# Side-chain changes in a minibinder against a Tsi6 domain-containing protein

The target is a Tsi6 domain-containing protein from Gammaproteobacteria.

Target sequence: MDRIVKNDKIVQVATDLKKLILEAKIGFPASAESLEQIIPFVDKALSDPLFTPQRLRFDHLFIESELANNKELADLYSKFANLYEGLEA

Starting binder sequence: SKEQMRRAKNDVERNLLERLGGEDHTKEEVTKVLNEIIEEQTAKYPGVSKLDVAALIFRQTADFAKKFTEKDQKLIIGFFKEFFRQN

Folding the sequences together gives this model.
Amino acid sequence: MDRIVKNDKIVQVATDLKKLILEAKIGFPASAESLEQIIPFVDKALSDPLFTPQRLRFDHLFIESELANNKELADLYSKFANLYEGLEA
Amino acid sequence: SKEQMRRAKNDVERNLLERLGGEDHTKEEVTKVLNEIIEEQTAKYPGVSKLDVAALIFRQTADFAKKFTEKDQKLIIGFFKEFFRQN
């Protein structure tokens, strides 16, 4: 059981991240197209949480736009990205 | 490699807290520290690129509302806006 805790954690984080992305698309329409690029990776983690870790390269979207000022979204993306890339021990 | 990325992540966290934690800094101080971390990590870990280190730093600052002042967070974001524009 404990050996899949990271997979359970990524499902928790991905669920929360998807909710915040959908909310942010409404609140920041100029960023909606950029945010849509992340959704397929969030959905993959939800449907297949045992996938092989891969690089997730969307940090620039949060750095180059007003999304950087949405700390809750940026924090949750960062947690998701570290889990997705296998960087959490 | 993934192991080099994990080590870089931990090193970045430690260096950011040690060198920028706790109080306001000037733009020049933040710029210097961020450039030094990027150069140090890419020299130390051949499989870790400058863009990789930048992502690691950004993820730490997004998580760090309790560890960095709001001013320093804005300075770090400003640094990376220019960094990614150039790369």

All structures and outcomes below are computed predictions, untested by experiment.

## The middle of helix 3 and the far end of helix 4

It would seem that R59Q leaves predicted affinity far lower than that of the starting design, the current lead. In binder helix 3, Arg59 forms salt bridges with target Asp59 and Glu85, hydrogen-bonds to Asn82 and the Leu56 backbone, and rests against Ser78 and Ala81. Glutamine is shorter and neutral, so it probably cannot sustain this network. The variant has no reliable bound structure in which to check that.

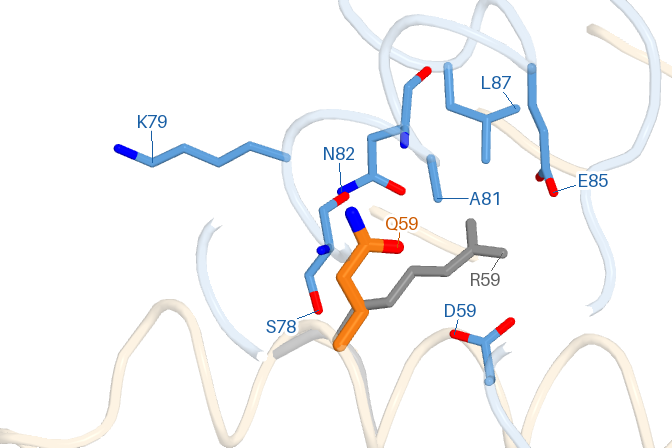
R59Q overlaid on the lead's pose, with the old side chain gray, the new one orange and target residues, including Asp59, Asn82 and Glu85, blue. Here and below, any dashes link polar atoms that lie close in one sampled model; the text counts only contacts that most of the models share.

The K81T change seems to do little to predicted binding. Lys81, in binder helix 4, lies against target Ile63, which the shorter threonine only grazes. Elsewhere, binder Lys2 shifts from target Gly86 to Pro53, and binder Gln73 loses its hydrogen bond to target Lys71. The interface appears to tolerate these adjustments, and the lead keeps Lys81.

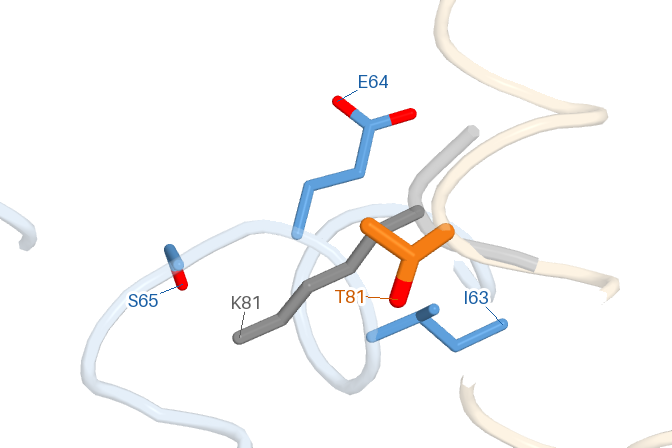
K81T beside target Ile63, Glu64 and Ser65.

Modeling suggests that R59E, versus the current lead, greatly loosens binding. No dependable complex emerges, but the likely trouble is charge: glutamate would face the acidic target residues Asp59 and Glu85, turning attraction into repulsion.

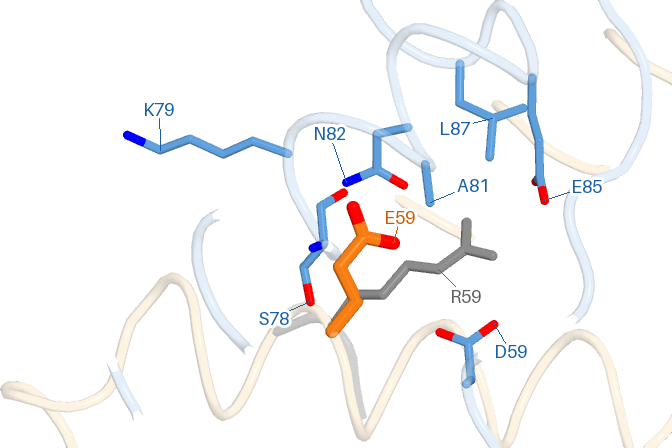
R59E overlaid on the lead's pose, near target Asp59 and Glu85.

Under R59N, the binder's computed affinity moves sharply downward, and its placement on the target becomes uncertain. Asparagine can form hydrogen bonds, but it lacks the reach and charge with which arginine links target Asp59 and Glu85.

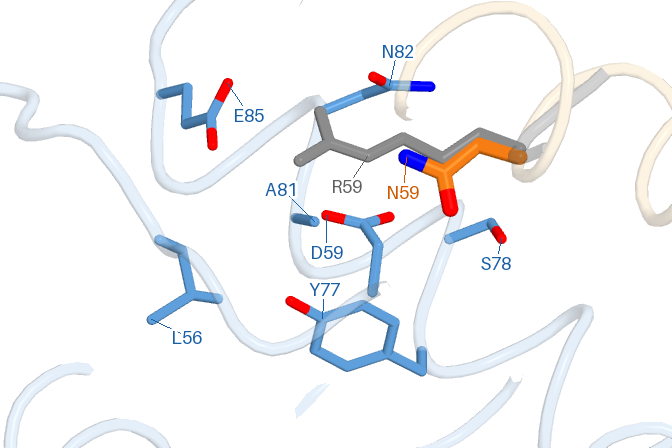
R59N overlaid on the lead's pose, near target Leu56, Asp59 and Asn82.

The R59W variant is predicted to lose much of its affinity. Tryptophan offers a broad surface that could in principle cover target Ser78 and Ala81, yet no convincing bound arrangement results. Bulk apparently cannot replace arginine's salt bridges.

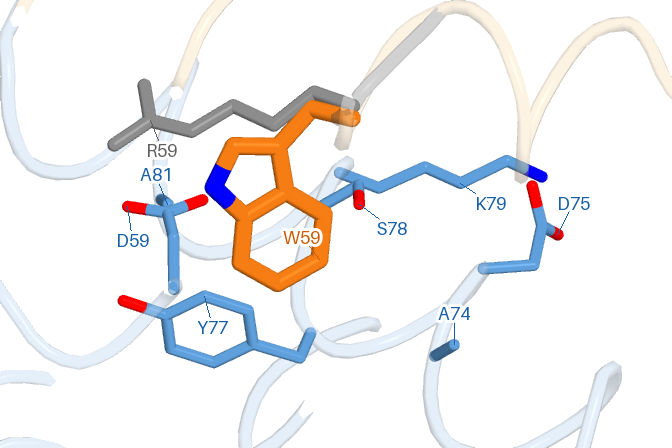
R59W overlaid on the lead's pose, near target Tyr77, Ser78 and Ala81.

Introduced into the binder, R59V gives a predicted affinity that is severely compromised. The complex is too uncertain to read, but a short, nonpolar valine would presumably leave arginine's polar partners on the target unsatisfied.

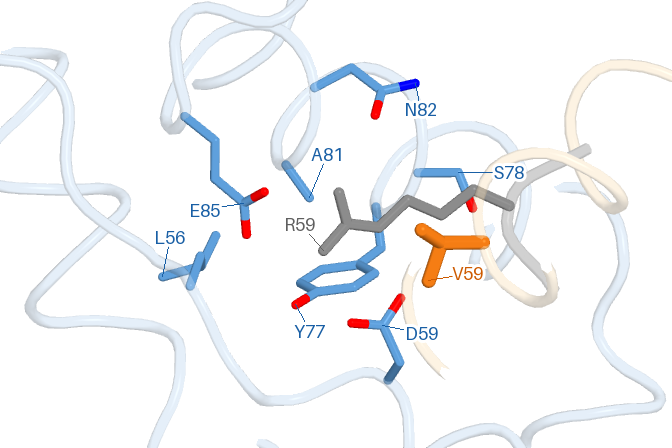
R59V overlaid on the lead's pose, near target Asp59, Ala81 and Glu85.

It would seem that R59Y leaves modeled affinity far lower, again without a trustworthy structure. Tyrosine is long and has a polar tip, but a neutral hydroxyl on a rigid ring is probably a poor substitute for arginine's charged guanidinium group. The starting design remains the lead.

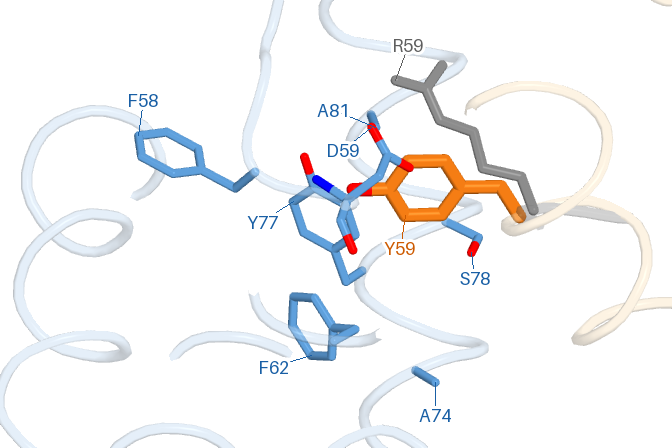
R59Y overlaid on the lead's pose, near target Asp59, Phe62 and Tyr77.

## The tip of helix 1, with helices 3 and 4

The K2R change seems to help predicted binding. At the start of binder helix 1, Lys2 touches target Gly86. Arginine keeps that contact, reaches target Pro53 and forms a salt bridge with target Asp2. Its broader charged group may account for the gain, which comes despite the loss of the hydrogen bond from binder Gln73 to target Lys71. This variant becomes the current lead.

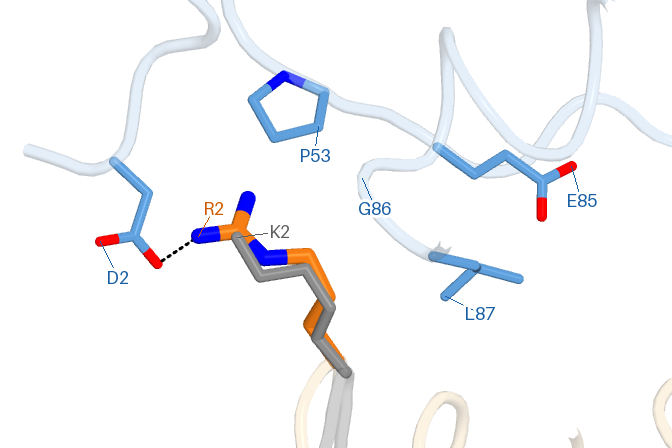
K2R beside target Asp2, Pro53 and Gly86.

Modeling suggests that R59L, versus this new lead, loosens binding drastically and leaves the binding geometry unresolved. Leucine might mimic the hydrocarbon stem of arginine against target Ser78, but it has no polar group to offer Asp59, Asn82 or Glu85.

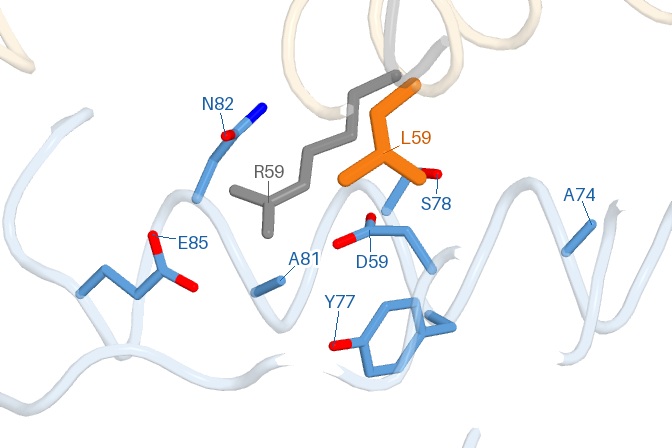
R59L overlaid on the lead's pose, near target Asp59, Ser78 and Glu85.

Under F64Y, predicted affinity hardly moves. Phe64, in binder helix 3, touches target Asp75 in the current lead, whereas tyrosine finds no lasting partner. Binder Lys9 also loses touch with target Leu87. Neither contact appears decisive, and Phe64 stays.

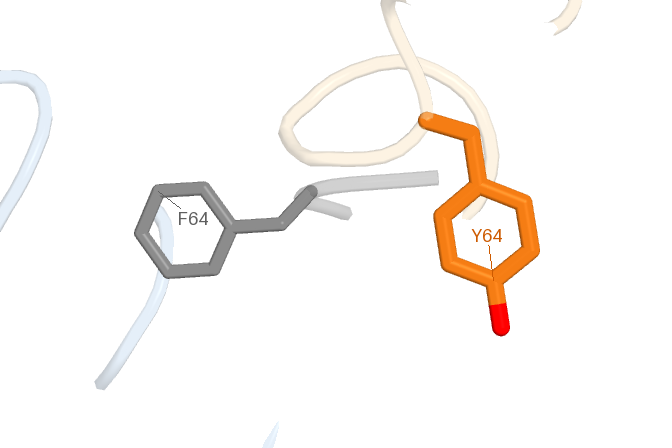
F64Y with the earlier binder overlaid on the variant's pose, and no target residue near enough to draw.

The R59Y variant, this time built on the lead carrying Arg2, loses a great deal of predicted affinity and cannot be placed reliably. The added salt bridge from helix 1 apparently cannot make up for those that Arg59 forms with target Asp59 and Glu85.

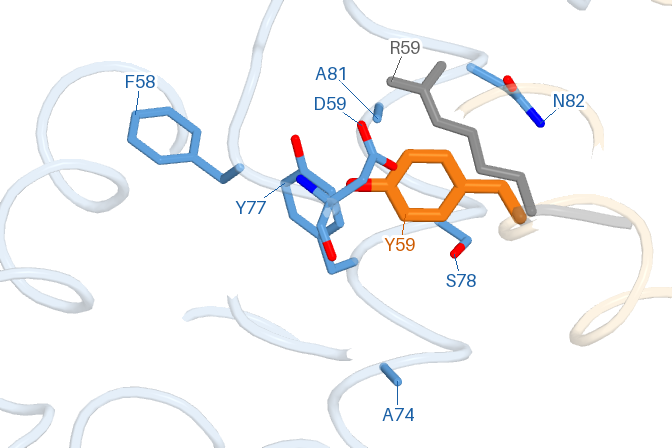
R59Y overlaid on the pose of the Arg2 lead, near target Asp59, Tyr77 and Asn82.

Introduced into the binder, K81V gives a computed affinity that is essentially conserved. Valine lies against target Ile63 as lysine does. Together with the threonine result, this suggests that the position does not need a positive charge. The lead is unchanged.

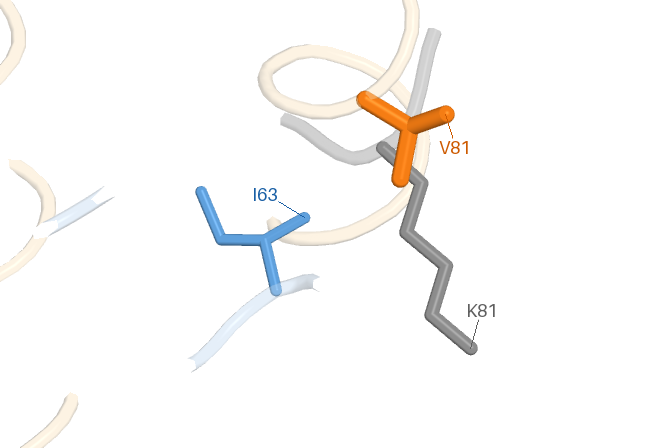
K81V beside target Ile63.

It would seem that D63I leaves predicted affinity higher. Asp63, in binder helix 3, only brushes target Asp75, which shares its negative charge. Isoleucine removes that charge and settles against target Ser78 and Lys79, whose long stem can offer a nonpolar surface.

Nearby, binder Gln60 gains a hydrogen bond to target Asn82, and binder Phe58 meets target Asp59. Helix 1 gives up some packing, however, and binder Arg59 comes close to the similarly charged target Arg57. Relief of the acidic repulsion and better local packing may both contribute to the net gain. D63I joins K2R in the current lead.

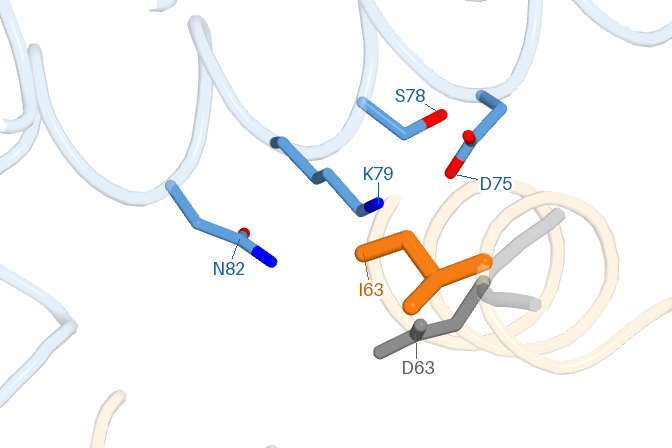
D63I beside target Asp75, Ser78, Lys79 and Asn82.

The I77L change seems to make no real difference to modeled binding. Either isomer at this helix 4 position covers target Ala68, so the small nonpolar patch appears indifferent to their branching. A new contact between binder Phe58 and target Tyr77 brings no evident benefit, and Ile77 stays.

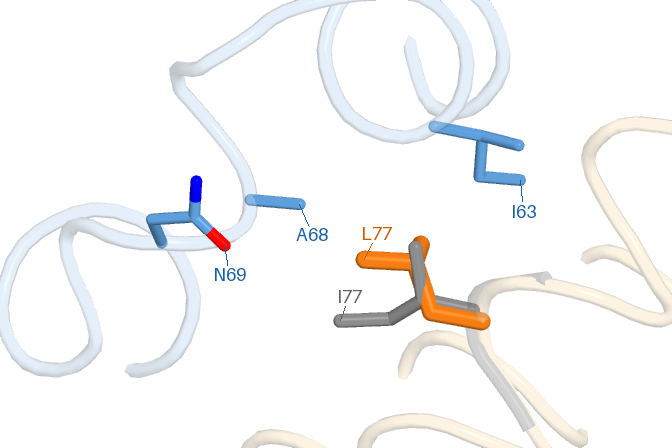
I77L beside target Ile63, Ala68 and Asn69.

## Facing the target's loops

The modeled complex suggests that R2V, versus the current lead, leaves binding about the same. Valine retains the contact with target Gly86 but gives up Pro53 and the salt bridge to Asp2. The contacts do not explain why this costs so little when K2R helps earlier, which cautions against treating that salt bridge as essential. The lead keeps Arg2.

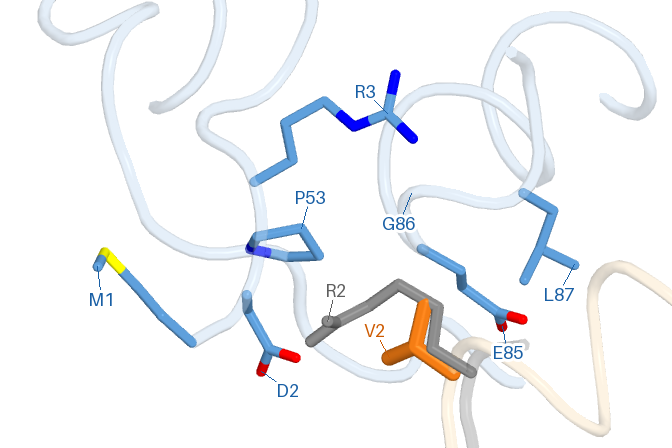
R2V beside target Asp2, Pro53 and Gly86.

Under L56H, expected affinity stays roughly level. Leu56, in binder helix 3, skims target Asn82 and Leu87, while histidine skims only Leu87. Binder Asp52 loses its salt bridge to target Arg57, and binder Arg59 its hydrogen bond to target Asn82. That hydrogen bond alone is therefore unlikely to explain arginine's importance. The change is not kept.

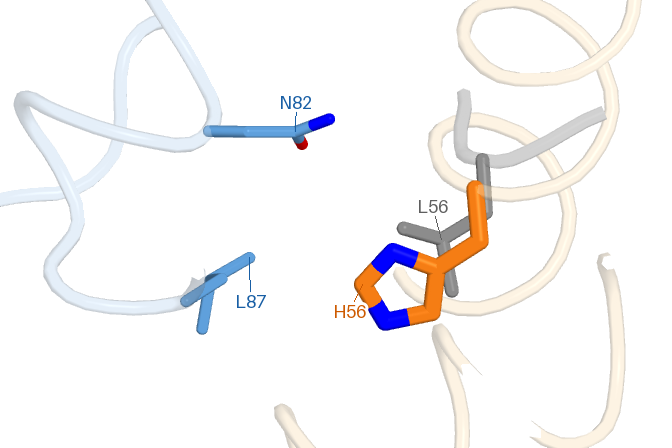
L56H beside target Asn82 and Leu87.

The M5D variant keeps about the same predicted affinity. Met5, in binder helix 1, leans on target Leu87, whereas aspartate pairs with target Arg55. A hydrophobic contact is traded for a salt bridge, perhaps of similar worth once the cost of stripping water from the charges is paid. Met5 stays.

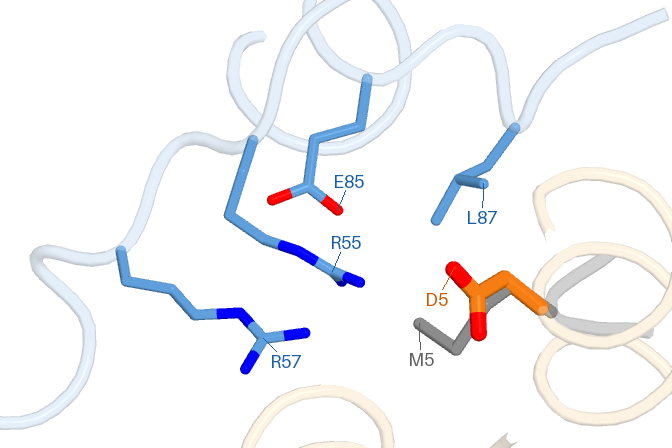
M5D beside target Arg55, Arg57 and Leu87.

## Along helix 4

Introduced into the binder, F80L gives a predicted affinity that is improved. Both phenylalanine and leucine sit against target Ile63, so the partner is unchanged. With leucine, however, binder Lys81 hydrogen-bonds to the backbone of that same target residue, and binder Arg2 to the backbone of target Pro53. Binder Phe58 also exchanges target Asp59 for Tyr77. A plausible reading is that the smaller side chain preserves the hydrophobic contact while letting the binder seat more snugly. F80L is carried into the current lead.

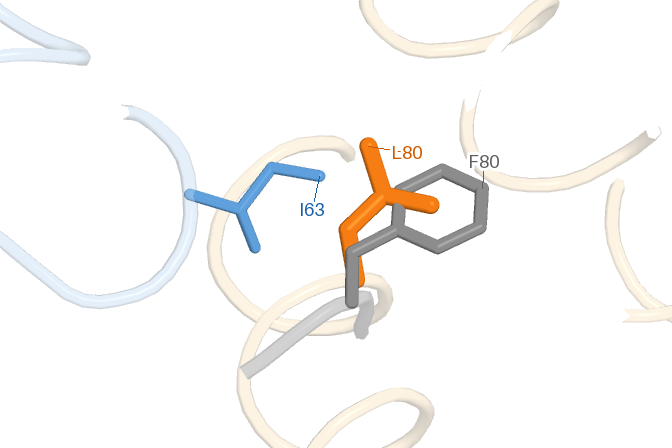
F80L beside target Ile63.

It would seem that E70W leaves predicted affinity about where it was. Binder Glu70 forms a salt bridge with target Lys71, and tryptophan instead lies against that lysine, while binder Lys81 loses a hydrogen bond to the backbone of target Ser65. Packing by the large ring may offset the lost polar interactions. The lead keeps Glu70.

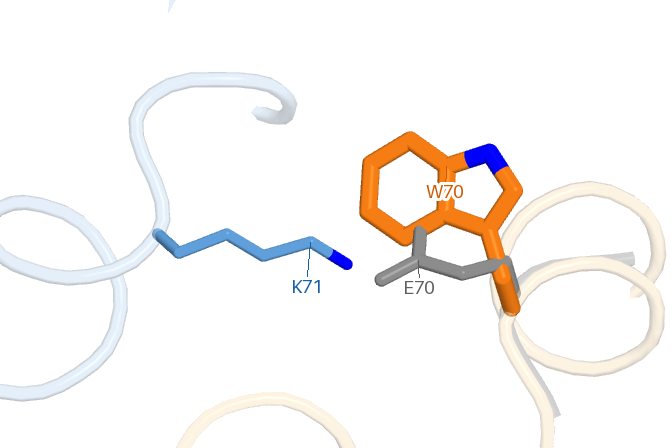
E70W beside target Lys71.

## The whole interface

The best design carries K2R, D63I and F80L. It is predicted to bind far better than the starting design, and its interface is modeled with confidence.

Final binder sequence: SREQMRRAKNDVERNLLERLGGEDHTKEEVTKVLNEIIEEQTAKYPGVSKLDVAALIFRQTAIFAKKFTEKDQKLIIGFLKEFFRQN

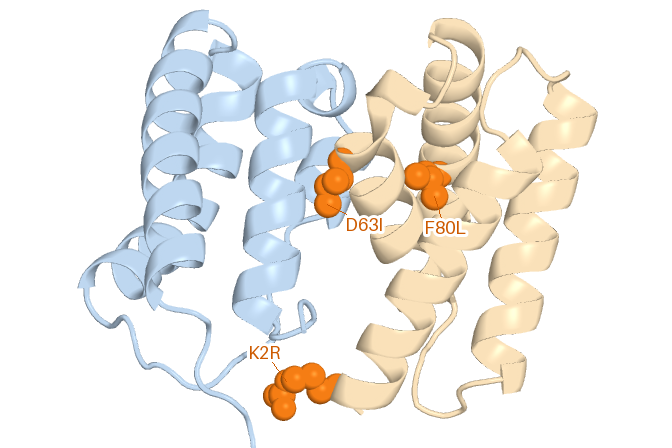
The final complex, with the target pale blue, the binder pale orange and the side chains changed by K2R, D63I and F80L as orange spheres.

Above all, the predictions favor arginine at binder position 59, where its length and charge let it join target Asp59 and Glu85. Every replacement tried, whether neutral and polar, acidic, aliphatic or aromatic, brings a large predicted loss.

Around that anchor they favor well-fitted nonpolar side chains: isoleucine over aspartate at binder position 63, against target Ser78 and Lys79, and leucine over phenylalanine at position 80, against target Ile63. Binder Phe58 and Phe84 also contact that target isoleucine, although no variant tests them.

The other positions tested look more permissive. Arginine is favored over lysine at binder position 2, though valine does about as well in a later lead, and positions 5, 56, 64, 70, 77 and 81 accept the substitutions tried with little predicted effect. The things to avoid, according to the models, are replacing binder Arg59, setting an acidic side chain next to target Asp75, and assuming that a larger side chain or an extra salt bridge must tighten binding.